The target is a tetratricopeptide repeat protein from *Escherichia coli*; the sequence used may be one domain of it.

Target sequence: MAALPKNIGYFRYTAIGIPIDVEAYKDACLYKGNFNLKVEAARALLREHPSEKNAQKALKAIEMALNEGAKDRTDWAAAAFRIKGEANDLLGNFSDALDAYEKALSFNPKIGVQRRVNALRKKLQRLK

Starting binder, a 65-residue miniprotein: MSKKEKLEIKIERDVTGYSKKDALELVEAHAEVFKFVNPNAKKTTVEITHFTKTKIIFILTATYN

Co-folded model of the target and the binder:
């Protein structure tokens, strides 16, 4: 958990005297939260529940966050582009994953994706 | 006077590395989402109960009557 240059946090909650629909709350964080919360919710979704369906949900949330101001803040932009890369990577969209990871590195060279970038460059170069 | 119904959720977030401003903006974002998913609530509130360099804990409350 300490691998990120700035800890963007992860999502933990405990309900008291509930119930609310936890899954509806999580989905609303992805799509109705501000860009900070969207980035954090997307990260949590991918890391705790990786799947193609959840990669598509996370990607949608990240595109919204980037359009809502995340790319104007260095730490949040780096995190958002890393998560965009991870979502595309899960989906097999390797060119898009590489592009997103490279943007993340442009904001923060220490974001922790350089090894995957190198692997993707080699993979895509062989497919020429 | 009828008894009020409440729903409460306690949220704990690791905010290591956040500025104070970013942590408080995160709490406000949660409060807005909570209001959105509880459209029939008469009132929603947020209370921060713990705030350190590494952790923020807050309670979101929806009141229905």
């Amino acid at each position: 958990m300490a691998a990120l240059p700035k800890n963007i946090g992860y999502f933990r909650y405990t309900a008291i005297g509930i119930p609310i629909d936890v899954e509806a709350y999580k989905d609303a964080c992805l799509y109705k939260g501000n860009f900070n919360l969207k980035v954090e919710a997307a990260r949590a979704l991918l890391r705790e529940h990786p799947s193609e369906k959840n990669a598509q949900k996370a990607l949608k949330a990240i595109e919204m966050a980037l359009n809502e101001g995340a790319k104007d803040r260095t730490d949040w932009a780096a995190a958002a582009f890393r998560i965009k890369g991870e979502a595309n990577d899960l989906l097999g969209n390797f060119s898009d994953a590489l592009d997103a990871y490279e943007k993340a590195l442009s904001f923060n060279p220490k974001i922790g994706v350089q090894r995957r970038v190198n692997a993707l460059r080699k993979k895509l170069q062989r497919l020429k | 006077m009828s008894k009020k119904e409440k729903l409460e959720i306690k949220i704990e977030r690791d905010v290591t590395g956040y500025s104070k401003k970013d942590a408080l903006e995160l709490v406000e974002a949660h409060a807005e989402v909570f209001k959105f998913v509880n459209p029939n609530a008469k009132k929603t509130t947020v209370e921060i109960t713990h705030f350190t360099k590494t952790k923020i804990i807050f309670i979101l409350t929806a009141t229905y009557n």

Nobody has measured how tightly any of these designs bind: the structures and the outcomes below are all computed predictions.

What happens when two helix 1 positions of the binder change together, L26F and V33A, starting from the design above? Predicted affinity is lower, so the starting design remains the running best. At position 26, leucine packs on the target's L37 and E40, and phenylalanine keeps both contacts. Position 33 changes more: valine packs on the target's Y25, A28 and C29, while alanine keeps only A28 and C29. Alanine's smaller side chain probably covers less of this nonpolar patch, though the pair was not separated. Nearby, the binder's I11 trades the target's Y13 for F11, and V37 gains A24.

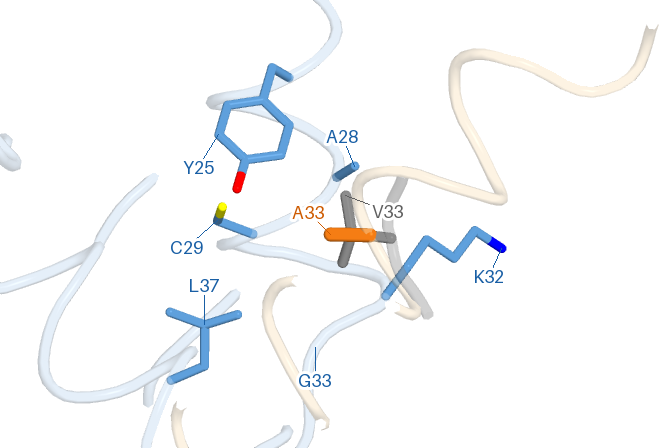
Binder mutation V33A, with the old side chain in gray, the new one in orange and target residues including Y25, A28 and C29 in blue. Only one of the repeated predictions is pictured each time, with dashes for its possible hydrogen bonds; the description keeps to bonds found in a majority of the models.

How do two neighbors on the binder's strand 1, E8Q and I9L, affect the prediction? Together they give a better predicted binder, and both are carried forward into the running best. Position 8 keeps its backbone-to-backbone hydrogen bond with the target's I16, and glutamine also packs on that residue, which glutamate does not. At position 9, isoleucine packs on the target's Y13 alone, whereas leucine reaches Y13, I20 and Y25. The gain plausibly reflects this wider nonpolar contact and the removal of a negative charge beside I16, but nothing here divides the credit.

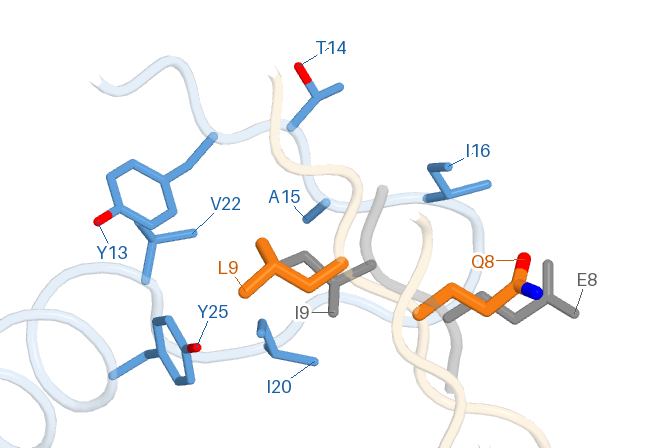
Binder mutations E8Q and I9L beside target residues including Y13, I16, I20 and Y25.

Next comes a single mutation on helix 1, F34V. Does a smaller, non-aromatic side chain serve as well here? It is a poorer predicted binder, and F34 stays. Phenylalanine packs on the target's Y25; valine still touches Y25 and adds I20. Elsewhere, the hydrogen bond from the backbone of the binder's H30 to Y25 disappears, while A29, F36 and V37 pick up contacts with the target's N34, A28 and A24. So the count of neighbors does not explain the loss. One inference is that an aromatic ring suits the aromatic Y25 better than valine does.

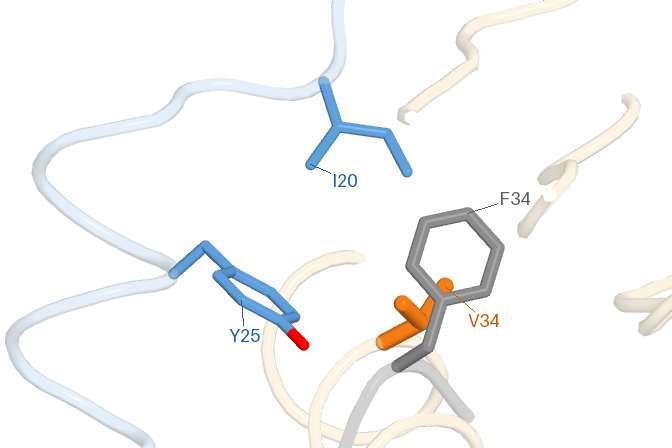
Binder mutation F34V beside target residues I20 and Y25.

Back on strand 1, what do K6G and K10I do as a pair? Predicted affinity is lower, and the running best keeps both lysines. K6 makes only marginal contact with the target's I18, and glycine is just as marginal, near G17 and I18. At position 10 the backbone pairing with the target's T14 survives, and isoleucine's side chain now packs on T14 and I16. On paper that looks like a gain, so the contacts do not explain the result, and the pair leaves open which mutation is responsible.

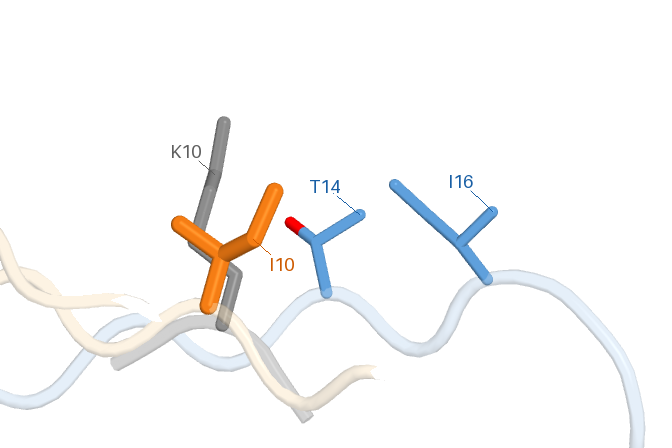
Binder mutation K10I beside target residues T14 and I16.

Now consider I11L on strand 1 with V33W on helix 1. Can this part of the interface take a rearranged side chain at one position and a much larger one at the other? The pair is a far poorer predicted binder, and the running best is unchanged. Before the step, I11 packs on the target's Y13 and Y25, and V33 on Y25, A28 and C29. Afterwards the model gives no placement reliable enough to read contacts from. Tryptophan's bulk may be too much for the space valine fills, but that is an inference, and the two mutations were made together.

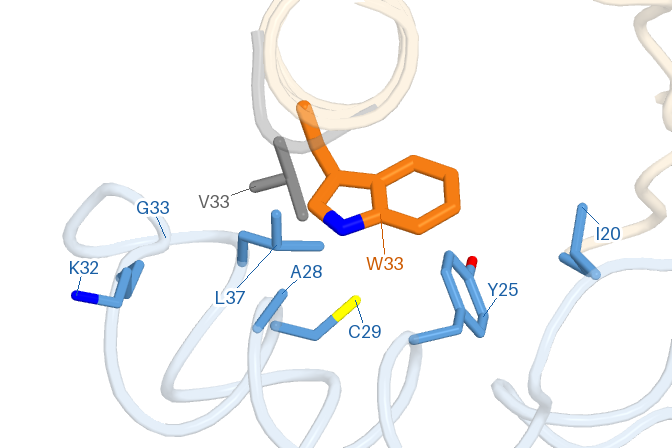
Binder mutation V33W beside target residues including Y25, A28, C29 and L37.

What about E12L on strand 1 together with F36Y on helix 1? Predicted affinity is essentially unchanged, so neither mutation is adopted. E12 pairs with the target's R12 through a backbone-to-backbone hydrogen bond. Leucine loses that pairing and packs on the target's I8 instead, where the binder's D14 also gains contact. At position 36, tyrosine packs on the target's K32 just as phenylalanine does. The new nonpolar contact may roughly offset the lost hydrogen bond.

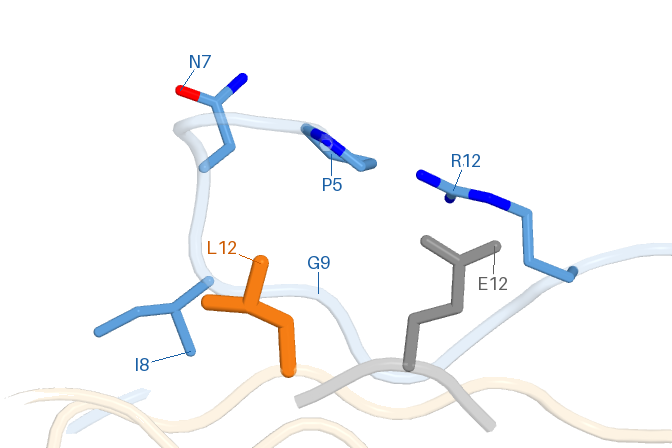
Binder mutation E12L beside target residues including I8 and R12.

Suppose L26F is made on helix 1 alongside L60I on strand 3. How does this pair compare with the running best? It is a poorer predicted binder, and both leucines remain. L26 packs on the target's L37 and E40, but phenylalanine here has only marginal contact with them. L60 starts with a slight touch on the target's Y25, and isoleucine has no steady contact at all. I11 also loses Y25, while A29 gains N34 and V33 gains K32. The weaker contact at position 26 is a likely contributor, perhaps because the ring is bulkier than leucine, though the pair does not prove it.

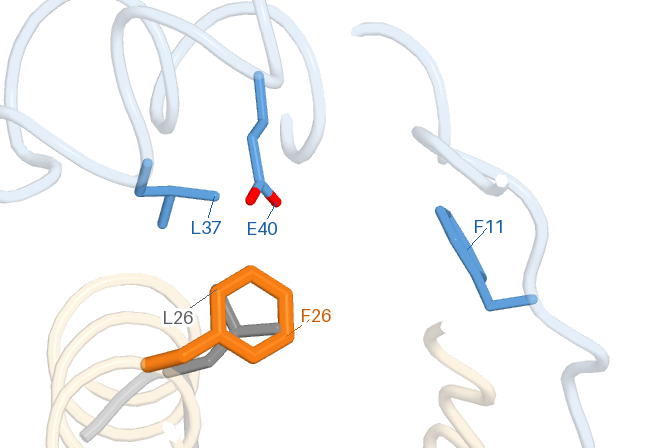
Binder mutation L26F beside target residues F11, L37 and E40.

Does the binder need the side chains of E12, on strand 1, and Y18, in the loop before helix 1? The step tests E12G with Y18L, and predicted affinity stays about level, so the running best stands. The whole binder shifts on the target. Position 12 now pairs through its backbone with the target's G9 rather than R12. Y18 makes a hydrogen bond to the target's E40 and packs on W76; leucine, with no polar group, keeps only W76. New contacts from L26 to N36 and from Y64 to I18 may help to compensate.

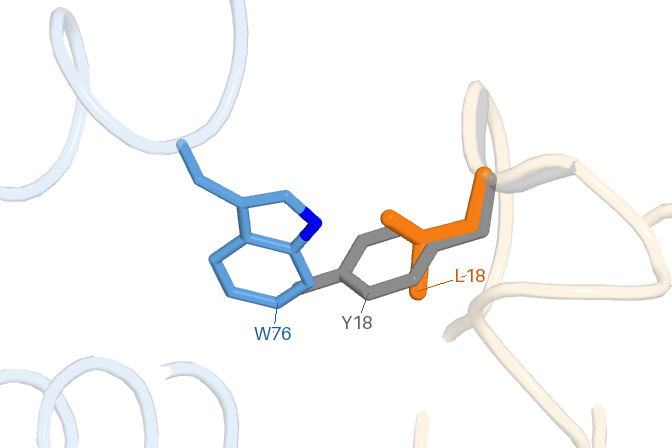
Binder mutation Y18L near target residue W76, with the old binder laid onto the new pose.

What follows from two conservative changes, I11L on strand 1 and E25D on helix 1? The result is about the same, and the mutations are not carried forward. The pose shifts again. I11 packs on the target's Y13 and Y25, while leucine only grazes R12, Y13 and Y25. E25 forms a salt bridge with the target's R73; aspartate, with the same charge on a shorter side chain, is left with a slight touch on N34. These contacts look weaker without a matching drop in the prediction, and nothing in them says why.

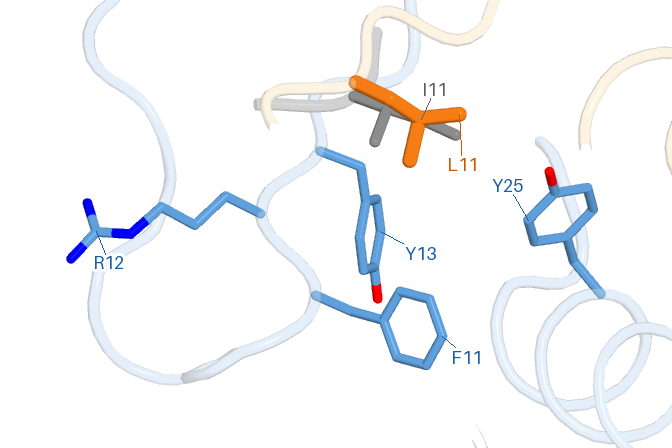
Binder mutation I11L beside target residues F11, R12, Y13 and Y25.

What does R13M, a single mutation on strand 1, do on its own? It is a better predicted binder and becomes part of the running best. The arginine it replaces is richly bonded: its side chain makes hydrogen bonds to the target's backbone at N7 and Y10, forms a salt bridge with E40 and packs on F11. Methionine gives up every polar link and keeps the packing on F11. Meanwhile Y18 gains packing on E40, and L26 gains N36. Since this mutation stands alone, the gain belongs to it. A plausible reason is that an uncharged, nonpolar side chain suits F11 better than a charged one.

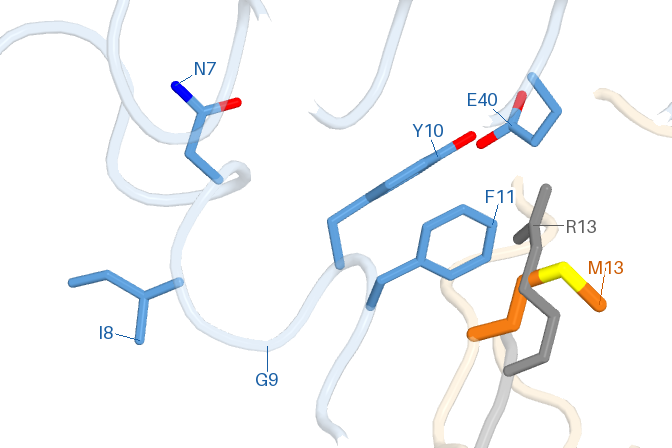
Binder mutation R13M beside target residues including Y10, F11 and E40.

How does the interface respond to I11Y on strand 1 with D22K on helix 1? Predicted affinity is lower, and the running best holds. I11 packs on the target's Y13 and Y25, but tyrosine finds no steady partner. D22 forms a salt bridge with the target's R73, sits near the like-charged D75 and packs on W76; lysine keeps only W76. The pose shifts, and strand 1 loses Q8's contacts with I16 and L9's with Y13. Lysine cannot form a salt bridge with R73, since both are positive, which probably contributes.

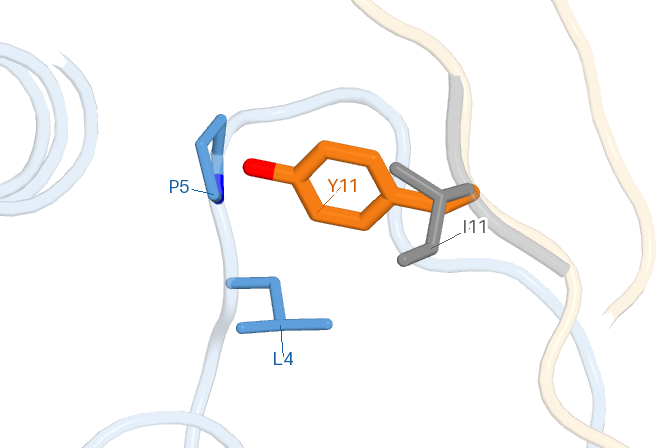
Binder mutation I11Y near target residues L4 and P5, with the old binder laid onto the new pose.

Two helix 1 positions change next, E25F and A29S. What does swapping a charged side chain for an aromatic one, and a small nonpolar one for a small polar one, do to the prediction? Predicted affinity is much lower, and the running best keeps E25 and A29. In the running best, E25 makes a hydrogen bond to the target's N36; phenylalanine packs on F35 and N36. A29 packs on L37, and serine keeps that while adding packing on N34 and hydrogen bonds to N34 and N36. L7 gains I18 as well. The listed contacts improve while the prediction falls sharply, so they do not explain the result.

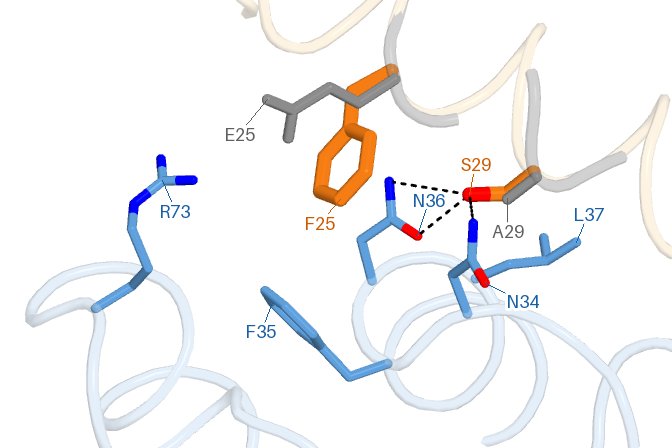
Binder mutations E25F and A29S beside target residues including N34, F35, N36 and L37.

Would D22Y and F34I, both on helix 1, do better? They make a poorer predicted binder, and neither is kept. D22 has its salt bridge with the target's R73 and packs on W76, with D75 close by; tyrosine loses the salt bridge and packs on N36 and W76. F34 packs on Y25, and isoleucine does too. L26 loses its packing on L37. The missing charge pair with R73 is a reasonable suspect, but the loss of the aromatic ring at 34 could matter as well.

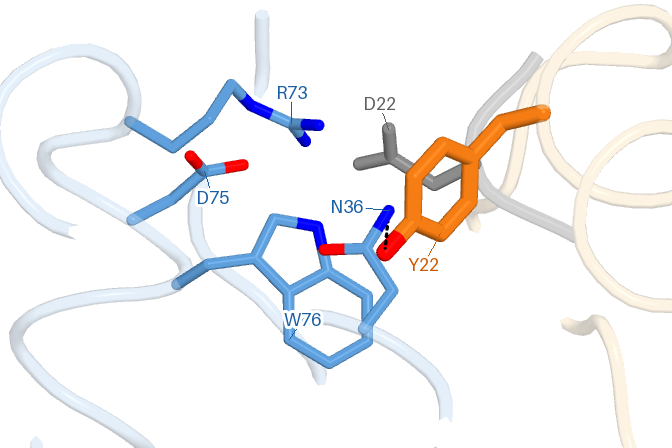
Binder mutation D22Y beside target residues N36, R73, D75 and W76.

What if helix 1 takes on polar side chains at two positions, through A29D and V33N? This is a far poorer predicted binder, and the running best does not change. A29 packs on the target's L37; aspartate instead packs on N34 and makes a hydrogen bond to it. V33 packs on Y25, A28 and C29; asparagine keeps A28, picks up L37 and loses the other two. L26 also lets go of L37. Polar side chains are probably a poor match for this largely nonpolar surface, though the two mutations cannot be told apart.

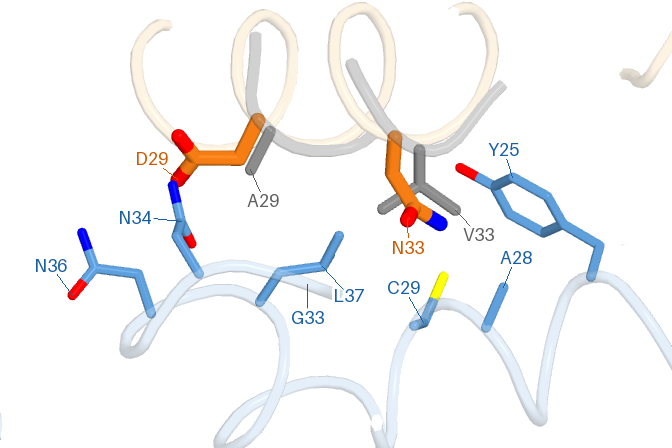
Binder mutations A29D and V33N beside target residues including Y25, C29, N34 and L37.

How do E5V, on strand 1, and Y18K, in the loop, change the prediction when made together? They give higher predicted affinity, and both join the running best. At position 5, glutamate and valine alike pack on the target's I18. At position 18, tyrosine has a hydrogen bond to E40 and packs on E40 and W76; lysine gives up W76 and forms a salt bridge with E40 while still packing on it. L7 moves from I20 to I18. Lysine's positive charge opposite the negative E40 is a likely help, but the step does not isolate it from E5V.

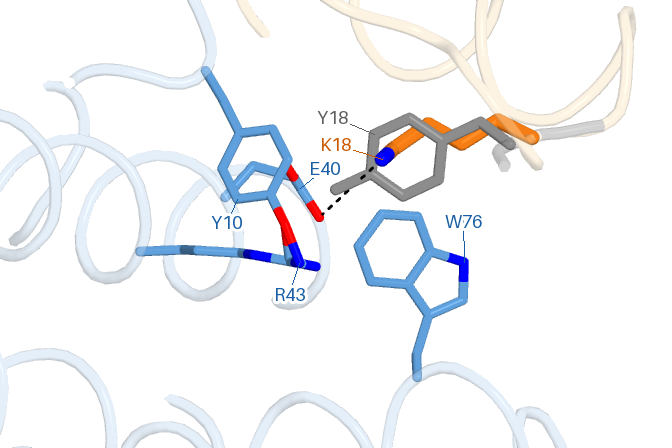
Binder mutation Y18K beside target residues Y10, E40, R43 and W76.

How much do the nonpolar side chains at positions 11 and 34 matter? The step replaces both, with I11S on strand 1 and F34K on helix 1. Predicted affinity is much lower, and the running best is retained. I11 packs on the target's Y13 and Y25, while serine only skims R12 and Y13. F34 packs on I20 and Y25, while lysine barely meets Y25. The hydrogen bond from H30's backbone to Y25 is lost too. Swapping two nonpolar side chains for a small polar one and a charged one likely strips away packing around Y25, with the shares unknown.

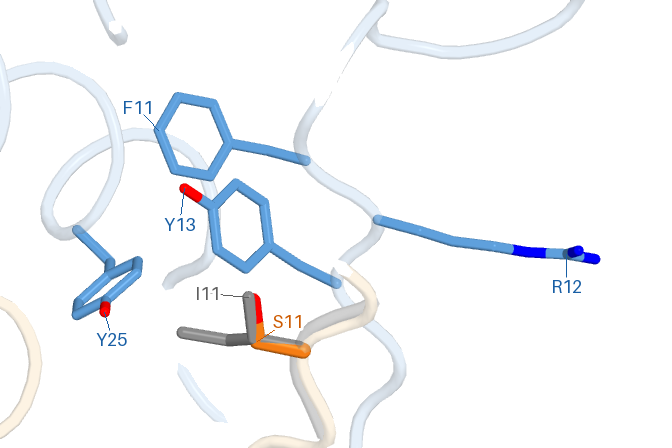
Binder mutation I11S beside target residues F11, R12, Y13 and Y25.

What do A29V on helix 1 and I59T on strand 3 do together? Predicted affinity is lower, and both mutations are dropped. A29 packs on the target's L37; valine keeps that contact and adds G33 and N34. Position 59 has no steady contact with the target before or after. More contact at position 29 therefore comes with a weaker prediction. Valine's extra bulk may fit poorly there, but I59T could also act through the binder's own fold, which these contacts do not show.

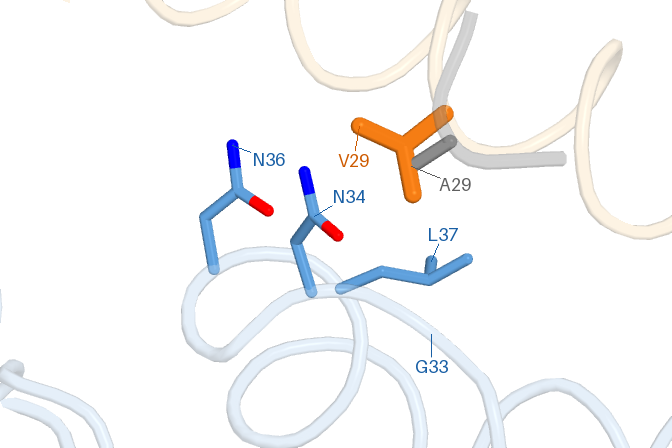
Binder mutation A29V beside target residues G33, N34, N36 and L37.

The overall best is the running best after this last step. It carries E5V, E8Q, I9L, R13M and Y18K, and is a far better predicted binder than the starting design.

Final binder sequence: MSKKVKLQLKIEMDVTGKSKKDALELVEAHAEVFKFVNPNAKKTTVEITHFTKTKIIFILTATYN

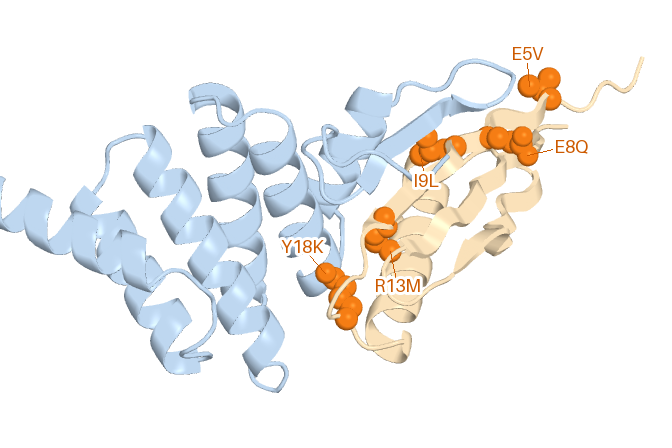
The whole final complex, with the target in pale blue, the binder in pale orange and the side chains that differ from the start as orange spheres.

What, then, does this target want from a binder? The predictions favor a strand that pairs with the target's strand from R12 to I16, beside a helix that covers Y25, A28, C29 and L37. On the strand, leucine at 9 and isoleucine at 11 supply nonpolar packing around Y13 and Y25. Position 11 is less settled: leucine came out level in one pair and far worse in another, while tyrosine and serine both appeared in losing pairs. Methionine at 13, against F11, is the clearest gain, because it was tested alone. It also warns that losing a salt bridge need not lower a prediction.

On the helix, the predictions favor phenylalanine at 34: valine alone was worse, and isoleucine and lysine fell in pairs. They also favor a mid-sized nonpolar valine at 33, leucine at 26 and small alanine at 29, where every replacement tried was larger and lost, though always with a partner mutation. Near the target's charged residues, opposite charge looks useful: aspartate at 22 faces R73, and lysine at 18 faces E40. Position 12 seems tolerant, since leucine and glycine each came out level in pairs.

What to avoid, on these predictions, is polar or charged side chains against Y25, and bulk at 29 or 33. Extra contacts alone are also a poor guide, since several mutations gained them and still ranked lower.